The target is GrlR from Microvirga mediterraneensis, a negative regulator of the type III secretion system. The site of interest is made almost entirely of loops, which offer a mix of nonpolar side chains and exposed backbone.

Target sequence: MEEGLYKVLFQTQLGQGTGVVTVREGRLTGGDSVMYYTGEYTIAQGGIDARLVADTHSVMPGIMSVLGLPKARLHLKGVAEGQSAHLSGTSPDHPGLSFEATLTRLAD

The starting design is a 76-residue minibinder: SLPEADLSPKAREKLAEYRELRRAVAASIRFQYDIVLRREGGEVTADTEATERQGERQLRRLDRDAAEEVRRIQQQ

Backbone model:
């Protein structure tokens, strides 16, 4: 997976959302209008394993995170192909939550 | 749709996972609504209404997804 700034399109049972993340030196950091995310990733043989925490930074009228939770740990796995990556998984605290994300590289 | 007692063990487990998630999401919606309401001095406004509508939409999506998934698992 090439390092850089990525657009993330994510989806759960509650809806879709977008944000941005940096992917660099085994760390993921980013956010959107209401949540920020921090975490780590590893890459082996084209597979990605990521663990992150999403936490609320703002409450804005009529805008809700697609996580539907004020804070959530996410365990995600997927594949990277050049300037794109696909991740999916769930929360260890809420196994009913299904999370998918598509990352598309925007910049270094 | 079957009564919960007639669901397979796998379908019942999925239903329980959705119920737990729904409780957490509903609590989060209430928390966010209360913040918006307090900012409006306890008055219902367009902002409190927009927040309520979005929360209701999220819960409807979750309930629909849960019903479909539980049914799909039950029919396996």

Every structure and binding effect described here is a computer prediction, with no measurement behind it. The binder meets GrlR with two helices, the first contributing residues from E17 to R39 and the second from D47 to D65. Each step makes one or two substitutions in the best design so far, called the parent, and only an improvement replaces that parent.

Step 1 is A24V + R39K, both in the first helix. A24 grazes the target's G68, L69 and H94, while R39 hydrogen-bonds to the backbone of target V59. The pair likely disfavors complex formation, and strongly. No reliable bound structure emerges. Valine may crowd a tight spot, or lysine may fail to reproduce arginine's hydrogen bond.

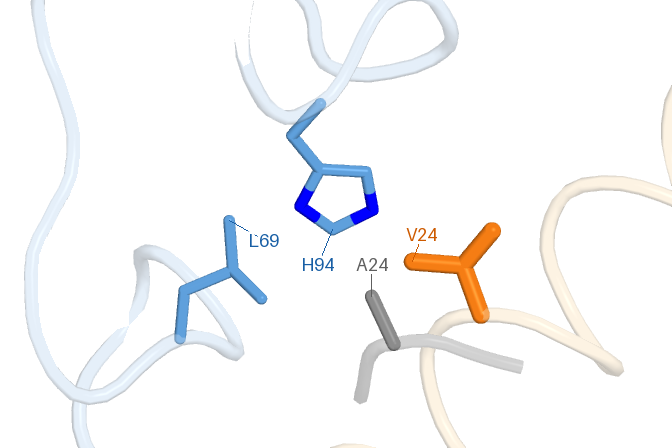
A24V beside target L69 and H94, with the old side chain in gray, the new one in orange and target residues in blue. Dashes in these pictures mark polar contacts in a single prediction; some don't hold up in repeat predictions, and the text doesn't count them.

Step 2, E17P + L21K, also changes the first helix. E17 rests on target P95, and L21 nestles among target L69, H94, G96 and L97. The substitutions are predicted to render the binder far less potent at binding GrlR, and its placement becomes uncertain. Either could be responsible, since proline tends to disrupt helices and lysine brings a charge into a largely nonpolar patch.

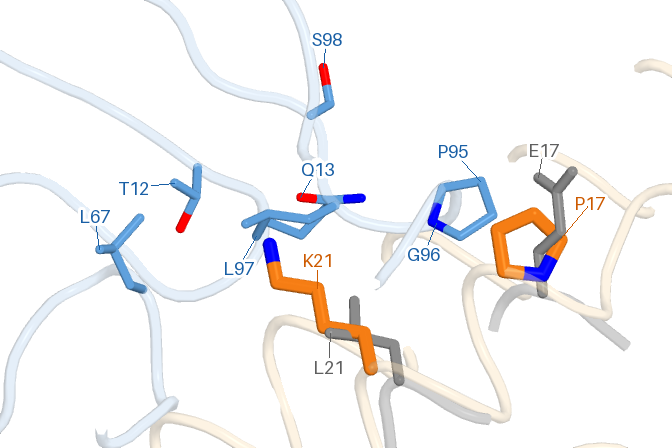
E17P + L21K overlaid on the parent's pose, near target residues including P95, G96 and L97.

Step 3 moves to the second helix with A50I + L62I. A50 only brushes target G62, while L62 lies against target L14. Judged against the parent, this variant's predicted hold is much looser. With no trustworthy complex to inspect, we can only guess that isoleucine is too bulky at 50 or branches in the wrong place at 62.

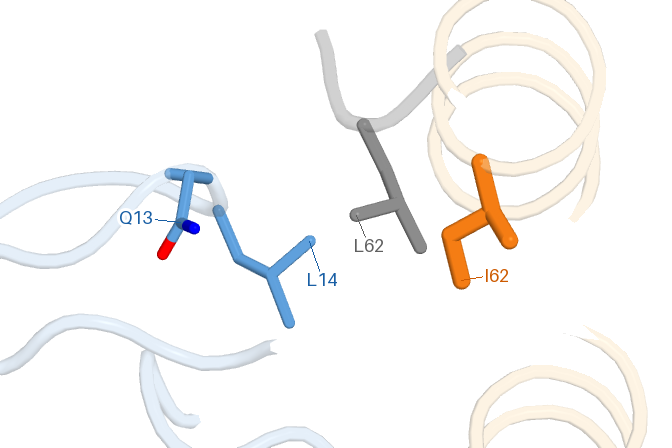
L62I with target Q13 and L14.

Step 4 is Q54Y + R61E. In the second helix, Q54 meets target G62 and M64, and R61 meets target L14 and G15. With this pair, the modelled binder appears to bind far less tightly and finds no convincing position. The large ring and the reversed charge are both plausible causes.

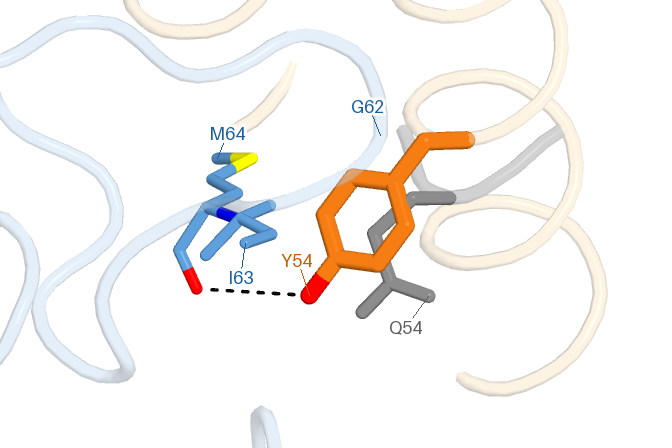
Q54Y with target G62, I63 and M64.

Step 5 takes Q54Y alone, again replacing the glutamine that sits against target G62 and M64. Compared with the parent, the computed outcome is strongly negative for binding, again without a dependable structure. Tyrosine is thus enough to do the damage, perhaps because its rigid ring cannot fit where a slim glutamine does. The effect of R61E remains unknown.

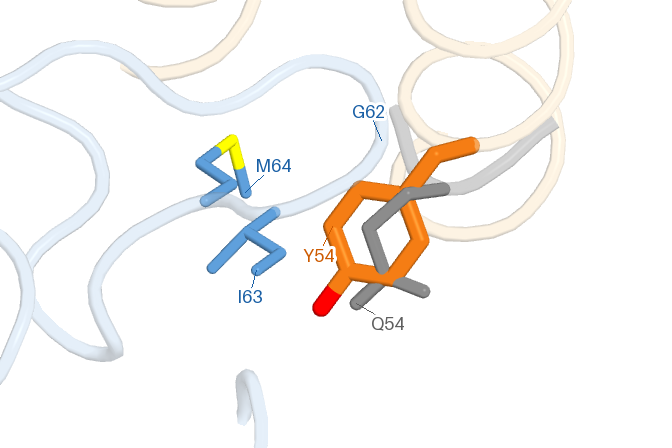
The single substitution Q54Y beside target G62, I63 and M64.

Step 6 examines E17D + E20D in the first helix, where E17 touches target P95 and E20 hydrogen-bonds to target H94. Predicted binding is essentially unaffected, so the parent stays. Both aspartates preserve those contacts, suggesting that this edge of the interface tolerates shorter side chains of the same charge.

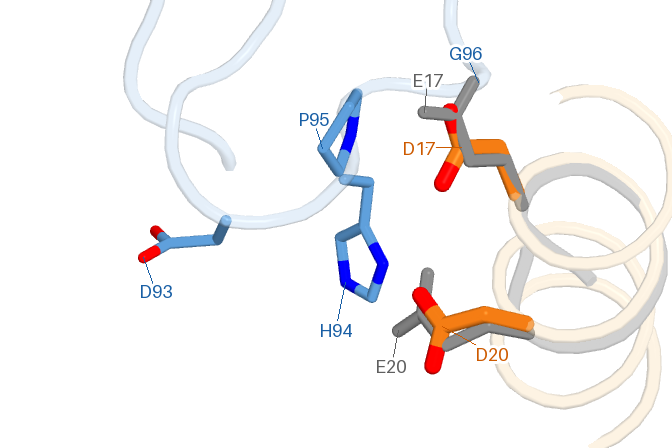
E17D + E20D with target D93, H94, P95 and G96.

Step 7, D47L + L62F, alters two widely separated points on the second helix. D47 leans on target P61, and L62 on target L14. The pair likely disfavors complex formation by a wide margin, leaving no clear binding arrangement. This second setback involving binder L62 hints that leucine's shape matters, though neither replacement comes alone.

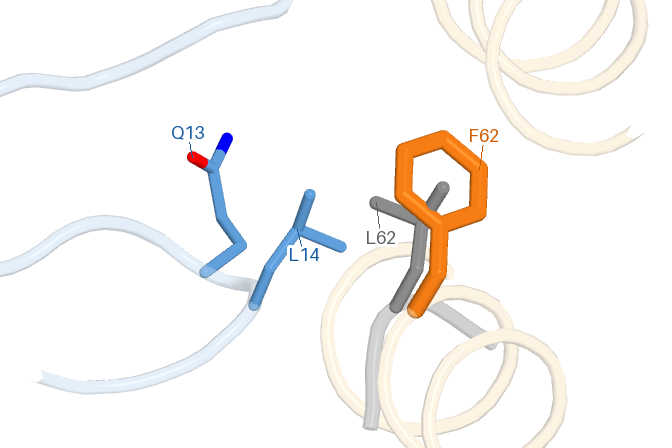
L62F overlaid on the parent's pose, with target Q13 and L14.

Step 8 is Y18V + E20L, in the first helix. Y18 lies against target Q13, and E20 has its hydrogen bond to target H94. These changes are expected to render the binder much less potent at binding, and the complex cannot be modelled with confidence. Leucine's side chain cannot make that bond, and valine is a poor helix former, so both may contribute.

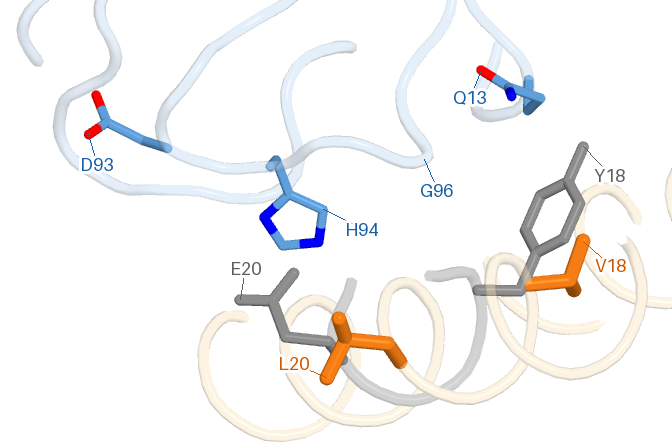
Y18V + E20L with target Q13, D93, H94 and G96.

Step 9, Y18S, swaps the same ring beside target Q13 for a small polar group. Judged against the parent, the variant's predicted hold is firmer, and Y18S is carried forward. S18 makes no consistent contact with GrlR. Elsewhere, binder R61 gains a hydrogen bond to the backbone of target L14, while binder L21 loses its contact with target H94. Removing the ring may let the helices settle differently. The result also casts suspicion on E20L in step 8, without clearing valine.

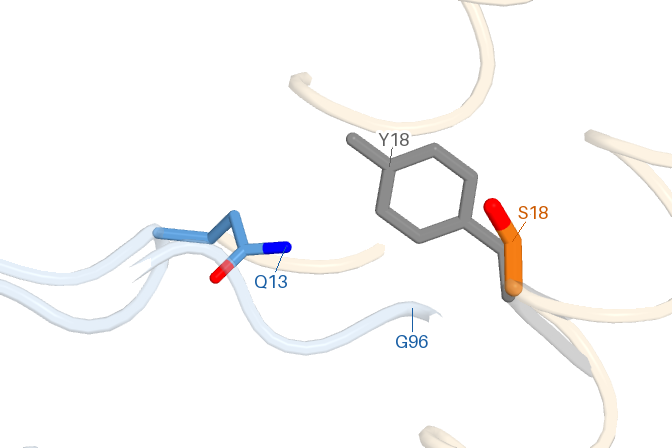
Y18S with target Q13 and G96.

Step 10 is F31R, at a first-helix position with no lasting target contact. With F31R, the modelled binder appears to bind about as tightly, and the substitution is not kept. The arginine merely skims target P70, probably too lightly to matter.

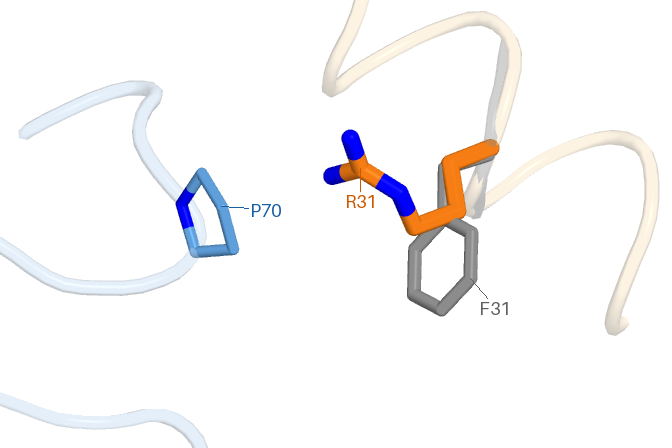
F31R beside target P70.

Step 11, I29F + G55V, approaches target M64 from both helices. I29 presses against that methionine, while G55 just reaches it. Relative to the parent, the computed outcome is heavily negative for binding, with no credible docked structure. Enlarging both residues may leave too little room for the methionine.

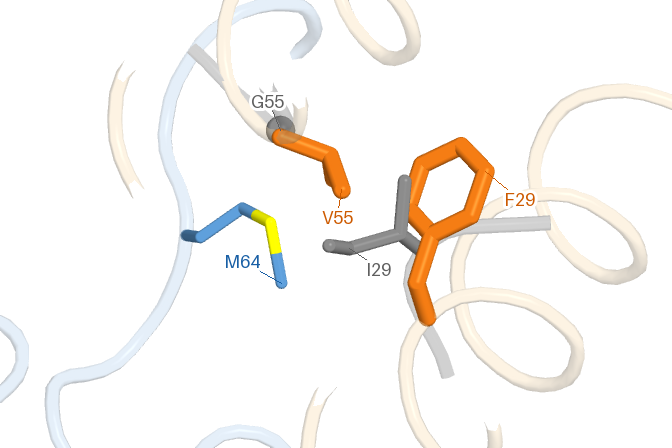
I29F + G55V around target M64.

Step 12 examines G55F + R61K in the second helix. G55 grazes target M64, and R61 both touches target L14 and hydrogen-bonds to its backbone. Predicted binding is diminished. F55 does press on target M64, but binder Q54 loses its own contact there, and K61 touches target L14 without the hydrogen bond. The ring may simply trade one contact for another, while lysine lacks arginine's reach and forked hydrogen-bonding tip.

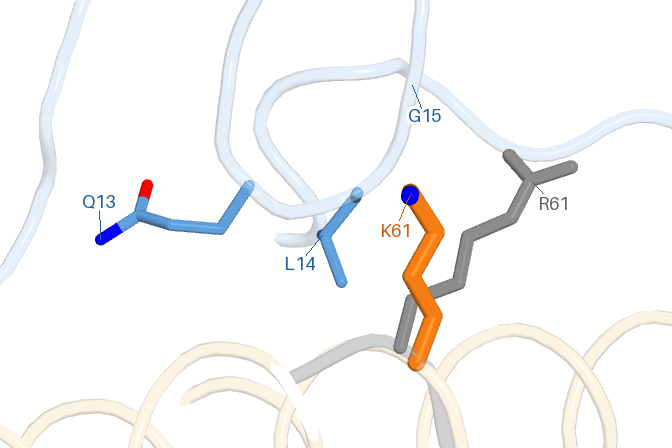
R61K with target Q13, L14 and G15.

Step 13 is S28N + Q58L, one in each helix. S28 lightly touches target G68, L69 and P70. Q58 sits against target L14 and M64 and hydrogen-bonds to the backbone of target S65. The pair likely favors complex formation, and both substitutions join Y18S in the parent.

N28 now fits closely against all three of its target neighbors and hydrogen-bonds to the backbone of G68. L58 gives up the bond to target S65 but keeps both nonpolar contacts. Asparagine's extra length seems to close a gap, and leucine plausibly suits its greasy surroundings, although the credit cannot be divided between them.

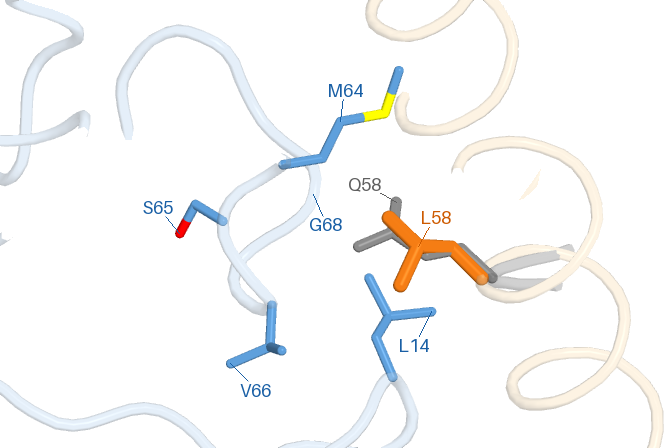
Q58L with target L14, M64, S65, V66 and G68.

Step 14 is Q32V + T51L. Q32, in the first helix, spans target V59 and M64, while T51, in the second, hydrogen-bonds to the backbone of target G62. The changes are predicted to render the binder far less potent at binding. V32 reaches only target V59, and L51 touches target M64 but forfeits the hydrogen bond. Added nonpolar surface apparently cannot make up for the lost reach and polar contact.

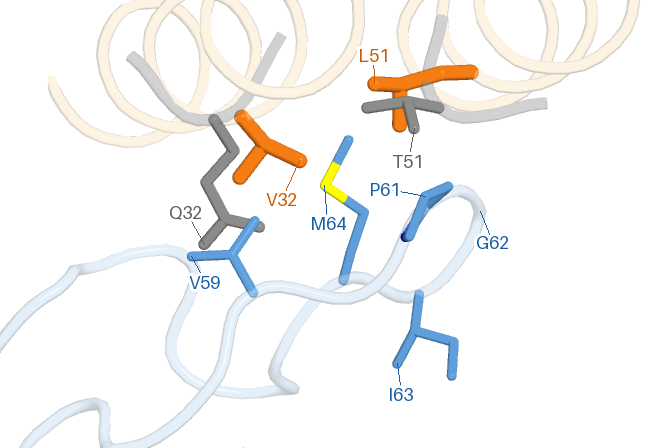
Q32V + T51L with target V59, P61, G62, I63 and M64.

Step 15, E20Y + N28S, changes two first-helix residues that form hydrogen bonds, E20 with target H94 and N28 with the backbone of target G68. Judged against the parent, the variant's predicted hold is far looser, and its position on GrlR is unresolved. Serine probably surrenders the closer fit at 28. Earlier parents dock with that serine, however, so tyrosine at 20 may well share the blame.

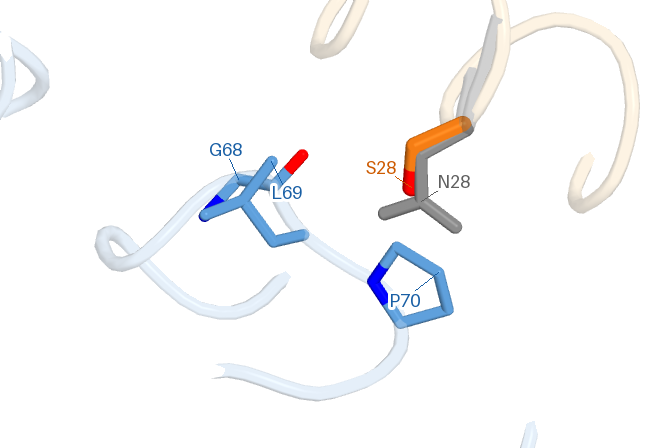
N28S overlaid on the parent's pose, with target G68, L69 and P70.

Step 16 is A24H + V25T, neighbors in the first helix. A24 skims target G68, L69 and H94, and V25 rests against target L14 and G68. With these substitutions, the modelled binder appears to bind much less tightly, and no reliable complex results. Histidine may be too large, while threonine, though shaped like valine, would put a hydroxyl beside a nonpolar partner.

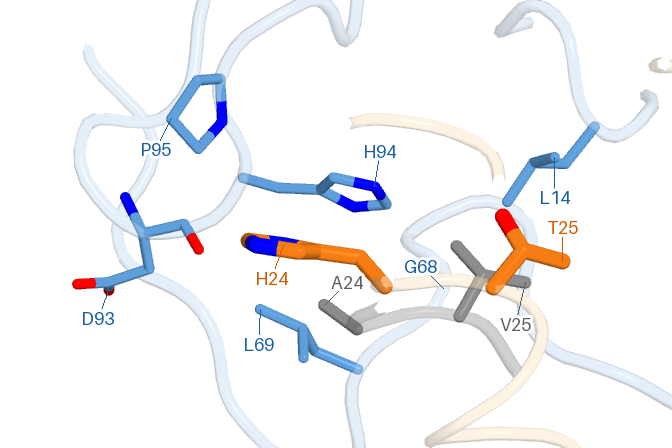
A24H + V25T with target residues including L14, G68, L69 and H94.

Step 17 is E17T + A24T, replacing the glutamate on target P95 and the same lightly engaged alanine. Set against the parent, the computed outcome is negative for binding. T24 makes fuller contact with target L69 and H94, but T17 leaves target P95 and only brushes G96, and binder E20 loses its hydrogen bond to target H94. Extra bulk at 24 might disturb that bond, though the change at 17 could also be responsible.

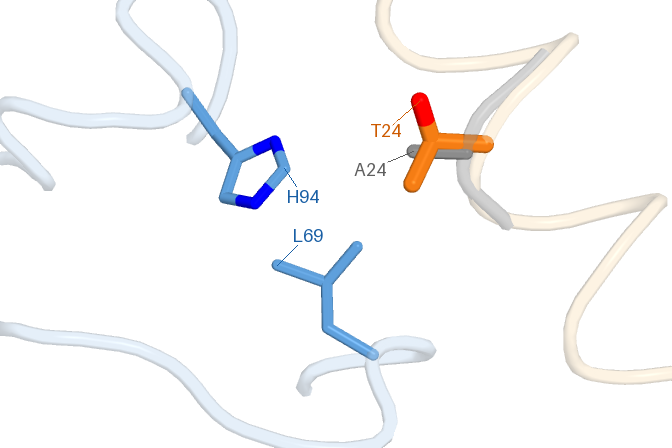
A24T with target L69 and H94.

The best design overall is the one from step 13, carrying Y18S + S28N + Q58L. It is predicted to bind far better than the starting design, and its interface is modelled with confidence.

Final sequence: SLPEADLSPKAREKLAESRELRRAVAANIRFQYDIVLRREGGEVTADTEATERQGERLLRRLDRDAAEEVRRIQQQ

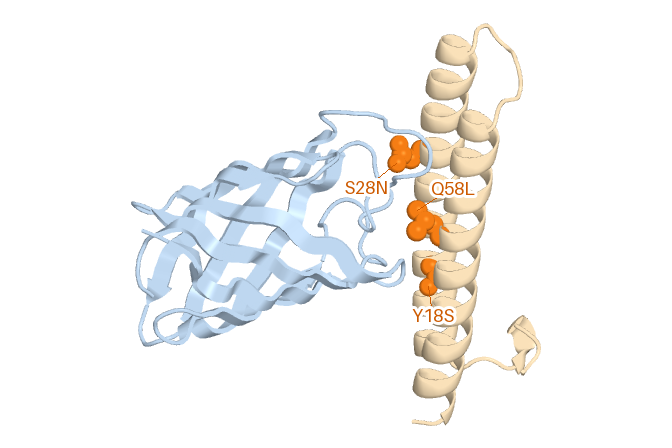
The whole final complex, with the target in pale blue, the binder in pale orange and the side chains that differ from the start as orange spheres.

So what does GrlR want from a binder? The predictions favor a nonpolar center, with binder V25, I29, L58 and L62 covering target L14 and M64, flanked by binder L21 on target L97 and binder I35 and V36 on target V59 and P61. Long, slim glutamines at binder positions 32 and 54 complete the fit around the methionine.

Around that center, the predictions favor side chains that hydrogen-bond to loop backbone: binder N28, R39, T51 and R61 reach target G68, V59, G62 and L14, respectively. They also favor an acidic residue at binder position 20, facing target H94, and a small serine over tyrosine at 18.

The clearest thing to avoid is tyrosine at binder position 54. The other warnings come from paired substitutions and are less certain: added bulk at 24, 29 or 55, proline at 17, a charge at 21, a different shape at 62, and lysine in place of either interface arginine at 39 or 61. On these loops, the predictions favor modestly sized nonpolar side chains that leave the surrounding hydrogen bonds within reach.